# Substitutions in a minibinder against a Microbulbifer immunity protein

The target is an immunity protein from a Microbulbifer contact-dependent growth inhibition system, or possibly one domain of it. Its binding site combines helices and loops, offering aromatic, polar and charged side chains.

Target sequence: MNKKYPALFNLLAGSFYQCWYEYDHRSSDEILYDSISQSTDEEIFLALKEVEKIISSAGSDADFGKILGRDIGCNYNPSDDGLSNLDWLLKVKRVLEERRKENGQVHK

The starting binder has 68 residues and meets the site with two helices: SEEEKEAEIEAQVKILYAMINESIAMAKTNKDKLEKSSDSKEKEEAEEAILSLMKYVKSLYHQIYLLQ

A model of the two together, with the target as the first chain:
């Protein structure tokens, strides 16, 4: 249990595996939405707590990049889509929040 | 002991990453077939193999998550 962000590892590392862009036809947005749509309510809750902790840790954008690549194992580089690492982490947070609201309205 | 259990988990995680690396290498072999073949059936089989390998890779990452 050495991963600092196990829920984000579960959400992101397998979906953005090594060289994913060579084999996956989908955009990074499509991949992210799909991974979250297949996640359980608990996985979403834990991932949301982790991403909030990262964002609140207040680092440089380079620090956020190290967290994504080294600590989470995400092989997606947000700059390839013109995003800072923080911009993308904020997107991840937003998509998780939206999914959680959808689940709360239907399932609680 | 806790040290022995952690070492066993670390060894299992290393095996899972090795399996991931092997699966990605197999996907590369199939991508080369897809790009070079003139046989539509061979190309279809290569595409299916790549998709299966990537699903398998995702399952291997999930197994690593469960161990950690």
């Amino acid at each position: 249990m050495n991963k600092k962000y196990p829920a984000l590892f579960n959400l992101l590392a397998g979906s953005f595996y090594q060289c994913w862009y060579e084999y996956d036809h989908r955009s990074s947005d499509e991949i992210l939405y799909d991974s979250i749509s297949q996640s359980t309510d608990e996985e979403i809750f834990l991932a949301l707590k982790e991403v909030e902790k990262i964002i609140s840790s207040a680092g440089s954008d380079a620090d956020f990049g190290k967290i994504l690549g080294r600590d989470i194992g995400c092989n997606y580089n947000p700059s390839d889509d013109g995003l800072s690492n923080l911009d993308w982490l904020l997107k991840v947070k937003r998509v998780l929040e939206e999914r959680r609201k959808e689940n709360g309205q239907v399932h609680k | 002991s806790e040290e022995e259990k952690e070492a066993e988990i670390e060894a299992q995680v290393k095996i899972l990453y090795a399996m991931i690396n092997e699966s990605i290498a197999m996907a590369k072999t199939n991508k080369d077939k897809l790009e070079k073949s003139s046989d539509s059936k061979e190309k279809e089989e290569a595409e299916e193999a790549i998709l299966s390998l990537m699903k398998y890779v995702k399952s291997l990452y999930h197994q690593i998550y469960l161990l950690q």

All structures and binding outcomes here are computed, with none measured in the lab. Each trial modifies the working design, the best one so far.

## p.Asn21Asp/p.His62Arg

Binder Asn21, in helix 1, grazes target Gln18, while His62, in helix 2, hydrogen-bonds to target Asn10. What is the expected effect of p.Asn21Asp/p.His62Arg?

It is expected to enhance binding, and both substitutions enter the working design. Asp21 still grazes Gln18. Arg62 keeps the Asn10 bond and adds a salt bridge to target Glu43. Elsewhere, binder Lys58 no longer sits near the like-charged target Arg26, and binder Gln68 stops packing against target Lys3. Better electrostatics may explain the gain, but neither substitution is isolated.

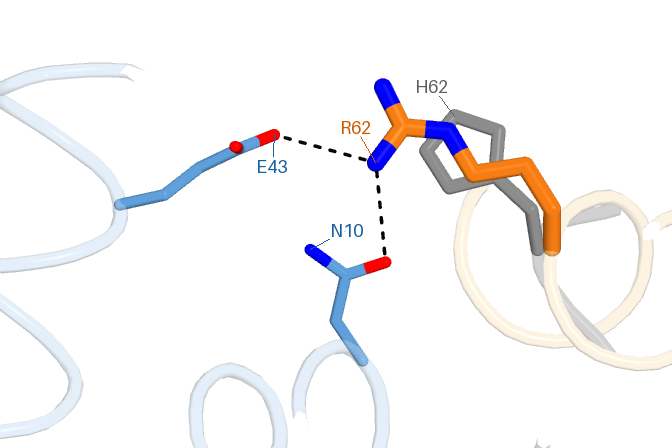
Binder p.His62Arg with target Asn10 and Glu43, showing the old side chain in gray, the new in orange and target residues in blue. Each close-up shows one of several predicted models, with close polar atoms joined by dashes; the text follows the consensus of the predictions, so the two can differ.

## p.Ile64Arg/p.Leu67Phe

In helix 2, binder Ile64 rests against target Phe9, and Leu67 makes no lasting target contact. Does p.Ile64Arg/p.Leu67Phe compromise recognition?

Yes, predicted recognition is severely compromised, with no reliable bound structure. A charged arginine may suit the nonpolar Phe9 contact poorly, though Phe67 could also contribute.

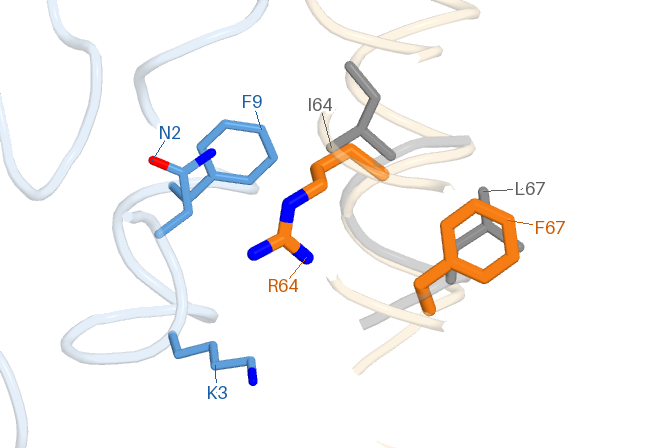
Binder p.Ile64Arg/p.Leu67Phe with target Asn2, Lys3 and Phe9.

## p.Tyr61Lys

Binder Tyr61, in helix 2, lies against target Phe9, Ala13, Gly14 and Tyr17 and hydrogen-bonds to Gln18. What happens with p.Tyr61Lys?

Predicted binding gets much weaker, and the binder cannot be placed with confidence. The small Ala13 and Gly14 probably leave room for a broad ring, which a slender, charged lysine cannot replace.

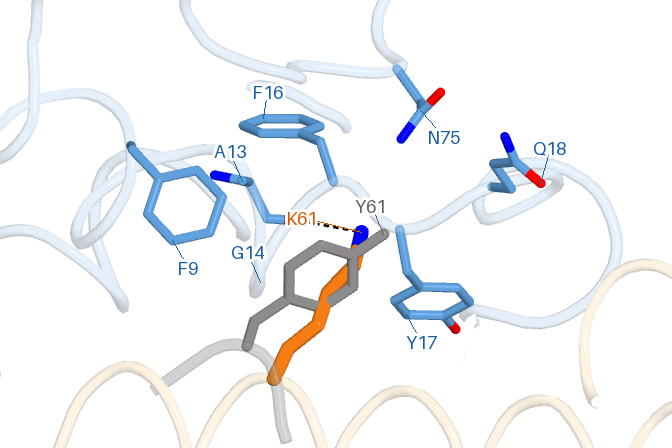
Binder p.Tyr61Lys with target residues including Phe9, Ala13, Gly14, Tyr17 and Gln18.

## p.Arg62Ser

Binder Arg62 links target Asn10 and Glu43. How should p.Arg62Ser rank against the working design?

It ranks below it in predicted binding. Ser62 holds no stable target contact, presumably because it is too short to reach either partner.

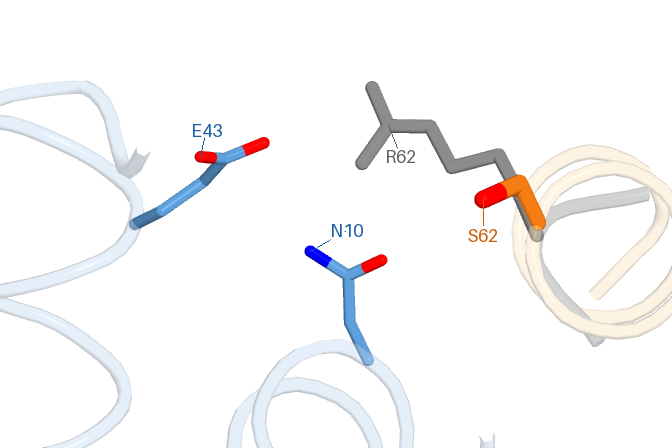
Binder p.Arg62Ser with target Asn10 and Glu43.

## p.Tyr61Asn/p.Arg62Glu

Binder Tyr61 covers the patch around target Ala13, and neighboring Arg62 bonds to target Asn10 and Glu43. Would you expect p.Tyr61Asn/p.Arg62Glu to help engagement?

No, it should hinder engagement greatly, and no convincing complex emerges. Losing the ring and placing an acid near Glu43 could each be responsible.

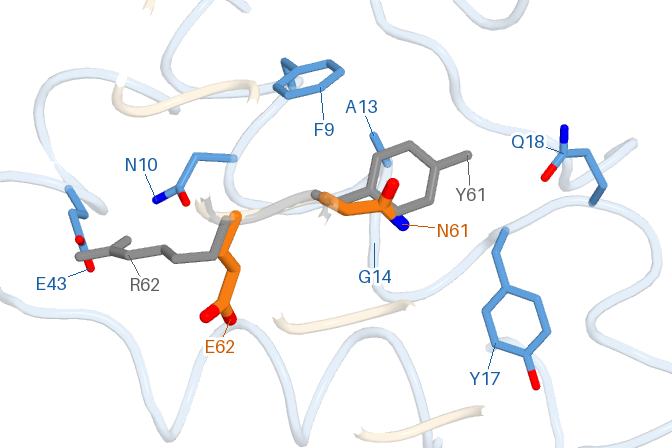
Binder p.Tyr61Asn/p.Arg62Glu, overlaid on the earlier design's pose, with target residues including Phe9, Asn10, Ala13 and Glu43.

## p.Met54Gln

Binder Met54, in helix 2, packs against target Tyr17, Tyr23 and Asp24. What is the expected effect of p.Met54Gln?

Binding is expected to strengthen, so Gln54 joins the working design. It still packs against Tyr17 and now hydrogen-bonds to that residue and to the Tyr23 backbone. Glutamine has roughly methionine's reach, and its amide apparently satisfies polar groups that methionine could only cover.

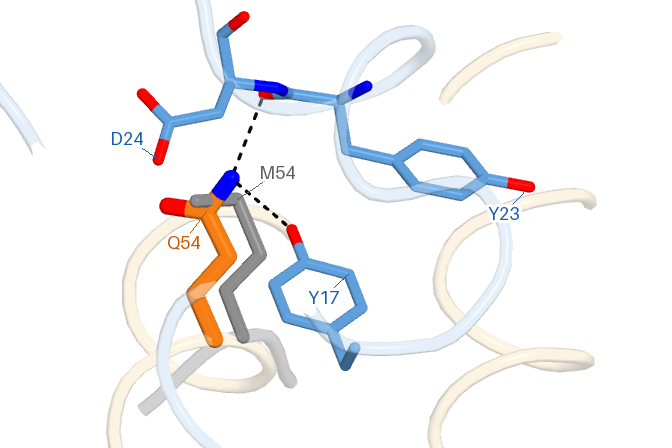
Binder p.Met54Gln with target Tyr17, Tyr23 and Asp24.

## p.Tyr61Gln

Binder Tyr61 now sits against target Phe9, Ala13 and Gly14. Does p.Tyr61Gln compromise recognition?

Yes, modelled recognition suffers badly, and the binding arrangement becomes uncertain. Since neutral glutamine fares poorly as well as lysine, the missing ring is a likelier cause than charge alone.

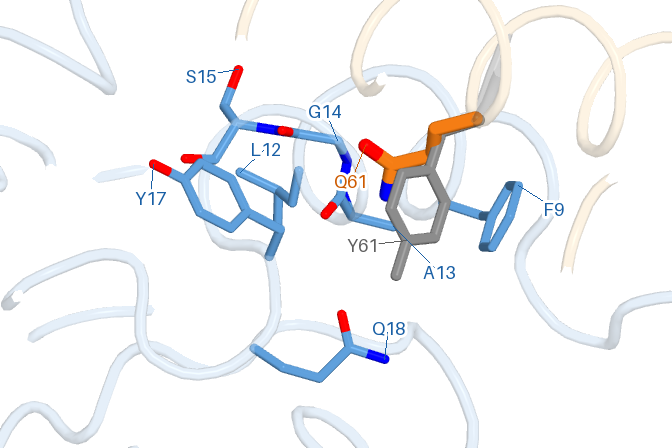
Binder p.Tyr61Gln, overlaid on the earlier design's pose, with target residues including Phe9, Ala13 and Gly14.

## p.Tyr65Trp

Binder Tyr65, late in helix 2, nestles against target Pro6, Phe9 and Asn10. What happens with p.Tyr65Trp?

Predicted binding falls sharply, leaving no dependable pose. Being aromatic seems insufficient here, as the larger indole may not fit where tyrosine does.

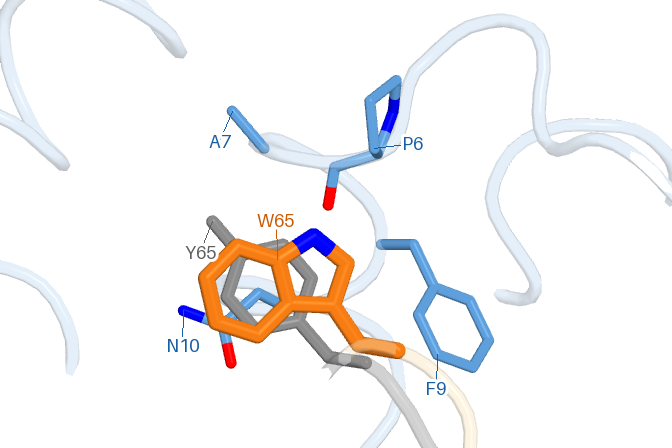
Binder p.Tyr65Trp with target Pro6, Ala7, Phe9 and Asn10.

## p.Tyr65Pro

The same binder tyrosine spans target Pro6, Phe9 and Asn10. How should p.Tyr65Pro rank against the working design?

It ranks far below in computed binding, without a trustworthy complex. Proline removes the aromatic surface and, lacking a backbone NH, probably distorts the helix too.

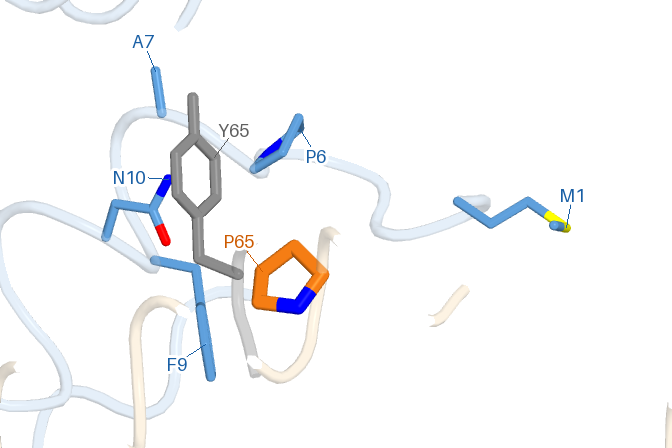
Binder p.Tyr65Pro with target residues including Pro6, Phe9 and Asn10.

## p.Arg62Asn/p.Gln68Thr

Binder Arg62 bonds to target Asn10 and Glu43, while terminal Gln68 brushes target Met1, Asn2, Lys3 and Pro6. Would you expect p.Arg62Asn/p.Gln68Thr to help?

No, it should strongly hinder engagement, and the binder's placement is unresolved. Arg62 has more substantial contacts to lose, but this pair cannot apportion the effect.

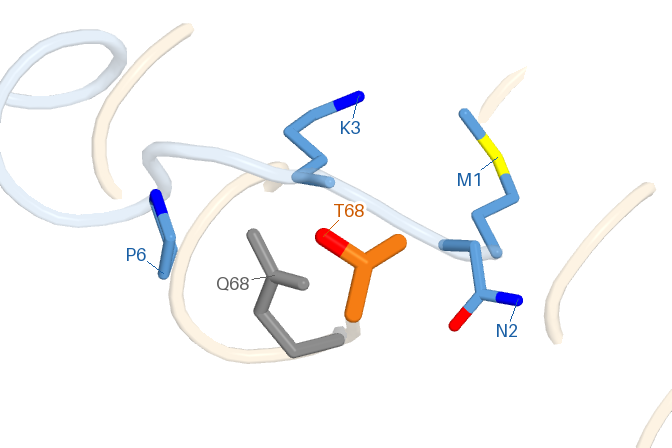
Binder p.Gln68Thr with target Met1, Asn2, Lys3 and Pro6.

## p.Arg62Glu

Binder Arg62 pairs with target Glu43 and hydrogen-bonds to Asn10. What is the expected effect of p.Arg62Glu alone?

It is expected to diminish binding greatly, with no credible bound structure. Charge reversal likely turns attraction to Glu43 into repulsion, and it causes a large predicted loss even with Tyr61 intact.

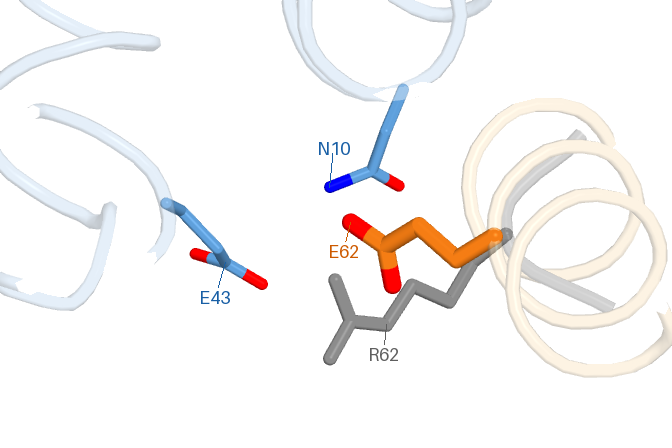
Binder p.Arg62Glu with target Asn10 and Glu43.

## p.Arg62Asn

Binder Arg62 again starts out bonded to target Asn10 and Glu43. Does p.Arg62Asn alone compromise recognition?

Yes, heavily, according to the prediction, which settles on no firm pose. The earlier pair therefore did not need Thr68 to fare badly. Asparagine lacks arginine's reach and charge, but the contacts do not explain why it does worse than serine.

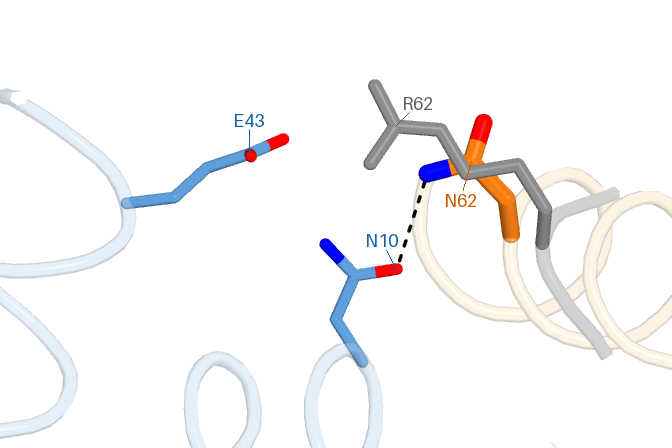
Binder p.Arg62Asn with target Asn10 and Glu43.

## p.Leu66Lys

Binder Leu66, near the end of helix 2, has no persistent target contact. What happens with p.Leu66Lys?

Predicted binding gets weaker. Lys66 makes no lasting contact either, so the interface offers no explanation, though the binder's own packing might be affected.

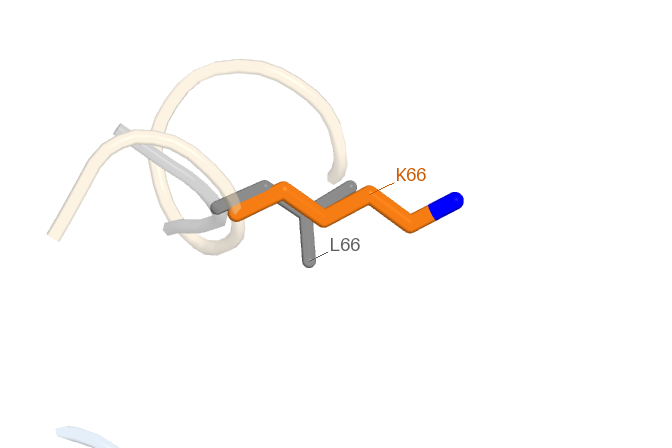
Binder p.Leu66Lys, with no target residue close enough to draw.

## p.Ala27Met

Binder Ala27, in helix 1, touches target Tyr23. How should p.Ala27Met rank against the working design?

It ranks above it in predicted binding and is carried forward. Met27 packs against both Tyr23 and Tyr17 of the target. Its long, flexible side chain probably fills space that alanine leaves empty.

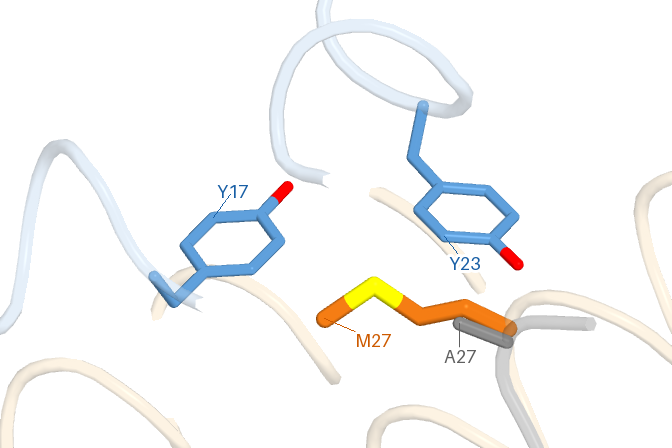
Binder p.Ala27Met with target Tyr17 and Tyr23.

## p.Ile9Val

Binder Ile9, early in helix 1, makes no regular contact with the target. Would you expect p.Ile9Val to help?

No, predicted engagement seems about the same, and the working design keeps Ile9. Valine also stays clear of the target, so trimming a methyl group plausibly matters little.

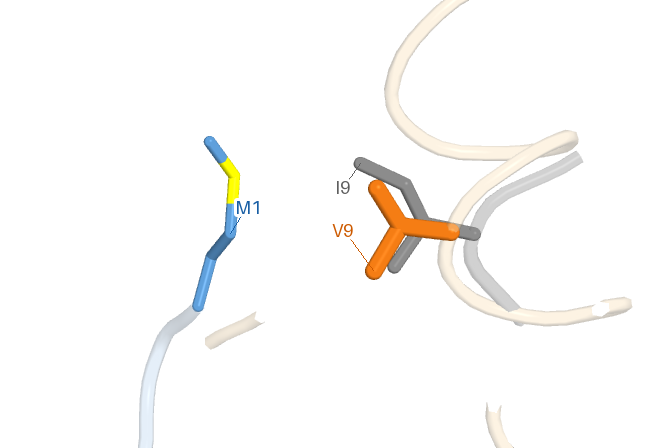
Binder p.Ile9Val with target Met1.

## p.Ile9Phe/p.Met27Ile

Binder Ile9 lies off the interface, whereas Met27 touches target Tyr17 and Tyr23. What is the expected effect of p.Ile9Phe/p.Met27Ile?

Binding is expected to drop steeply. Phe9 of the binder reaches target Met1, but Ile27 retains only Tyr23. Binder Lys58 gains a hydrogen bond to target Gln38, while binder Lys31 loses its bond to the target's Glu22 backbone. Shorter, branched isoleucine may fit poorly, or the phenylalanine may shift the binder, and this trial cannot separate the two.

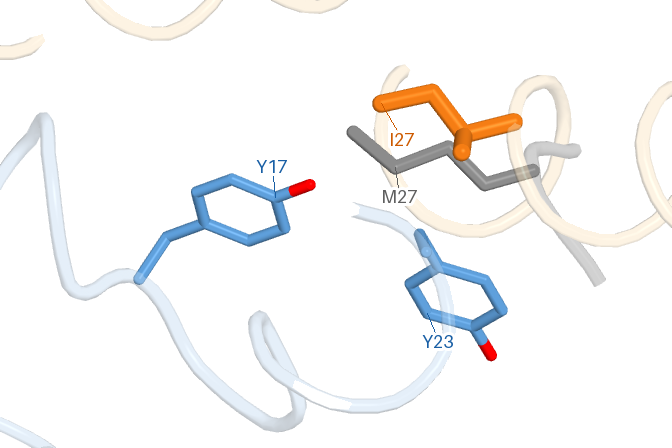
Binder p.Met27Ile with target Tyr17 and Tyr23.

## p.Tyr17Lys/p.Lys31Leu

In helix 1, the binder's own Tyr17 skims target Lys3 and Phe9. Binder Lys31 packs against target Tyr23, forms a salt bridge with Glu22 and hydrogen-bonds to its backbone. Does p.Tyr17Lys/p.Lys31Leu compromise recognition?

Yes, predicted recognition is much poorer. Lys17 contacts target Met1, and Leu31 keeps the Tyr23 packing but loses both Glu22 interactions. That loss is a plausible cause, although Lys17 may share responsibility.

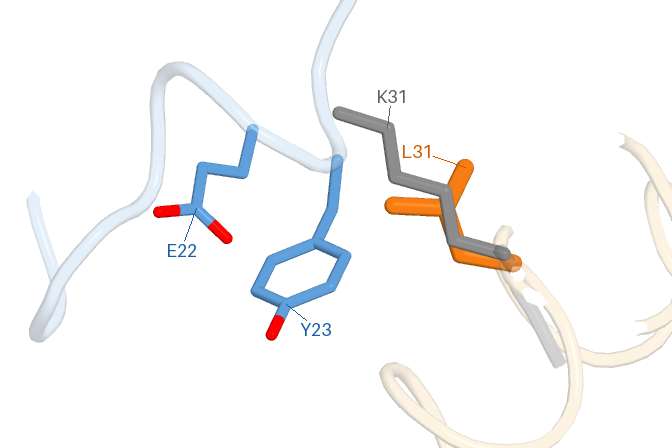
Binder p.Lys31Leu with target Glu22 and Tyr23.

## The resulting design

The best design carries p.Asn21Asp/p.Ala27Met/p.Met54Gln/p.His62Arg. Its predicted binding is far better than the starting binder's, and its interface is modelled with confidence.

Final sequence: SEEEKEAEIEAQVKILYAMIDESIAMMKTNKDKLEKSSDSKEKEEAEEAILSLQKYVKSLYRQIYLLQ

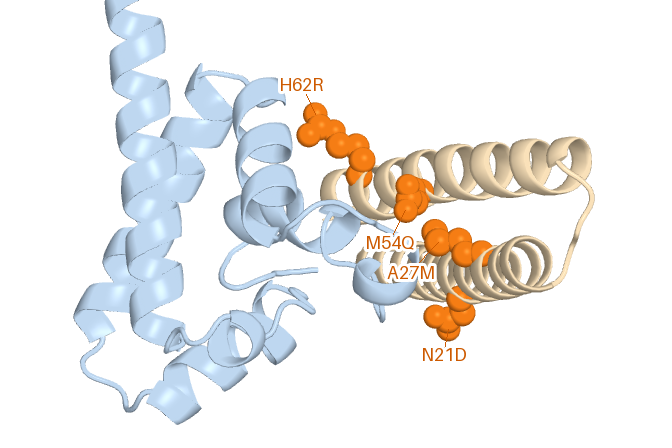
The final complex, with the target pale blue, the binder pale orange and side chains that differ from the start as orange spheres.

## What this target wants from a binder

Around target Phe9, the predictions favor tyrosines at binder positions 61 and 65, with nonpolar Ile64 alongside. Beside them, they favor long, positively charged Arg62, which reaches target Asn10 and Glu43.

Around target Tyr17 and Tyr23, they favor flexible, nonpolar Met27 and hydrogen-bonding Gln54, supported by packing from binder Ile24, Lys28 and Val57. Binder Lys31 appears to suit target Glu22, although its contribution is not isolated.

The predictions argue against lysine or glutamine at binder position 61, tryptophan or proline at 65, and short or acidic side chains at 62. They also disfavor lysine at 66, so a position without target contacts is not necessarily free to change.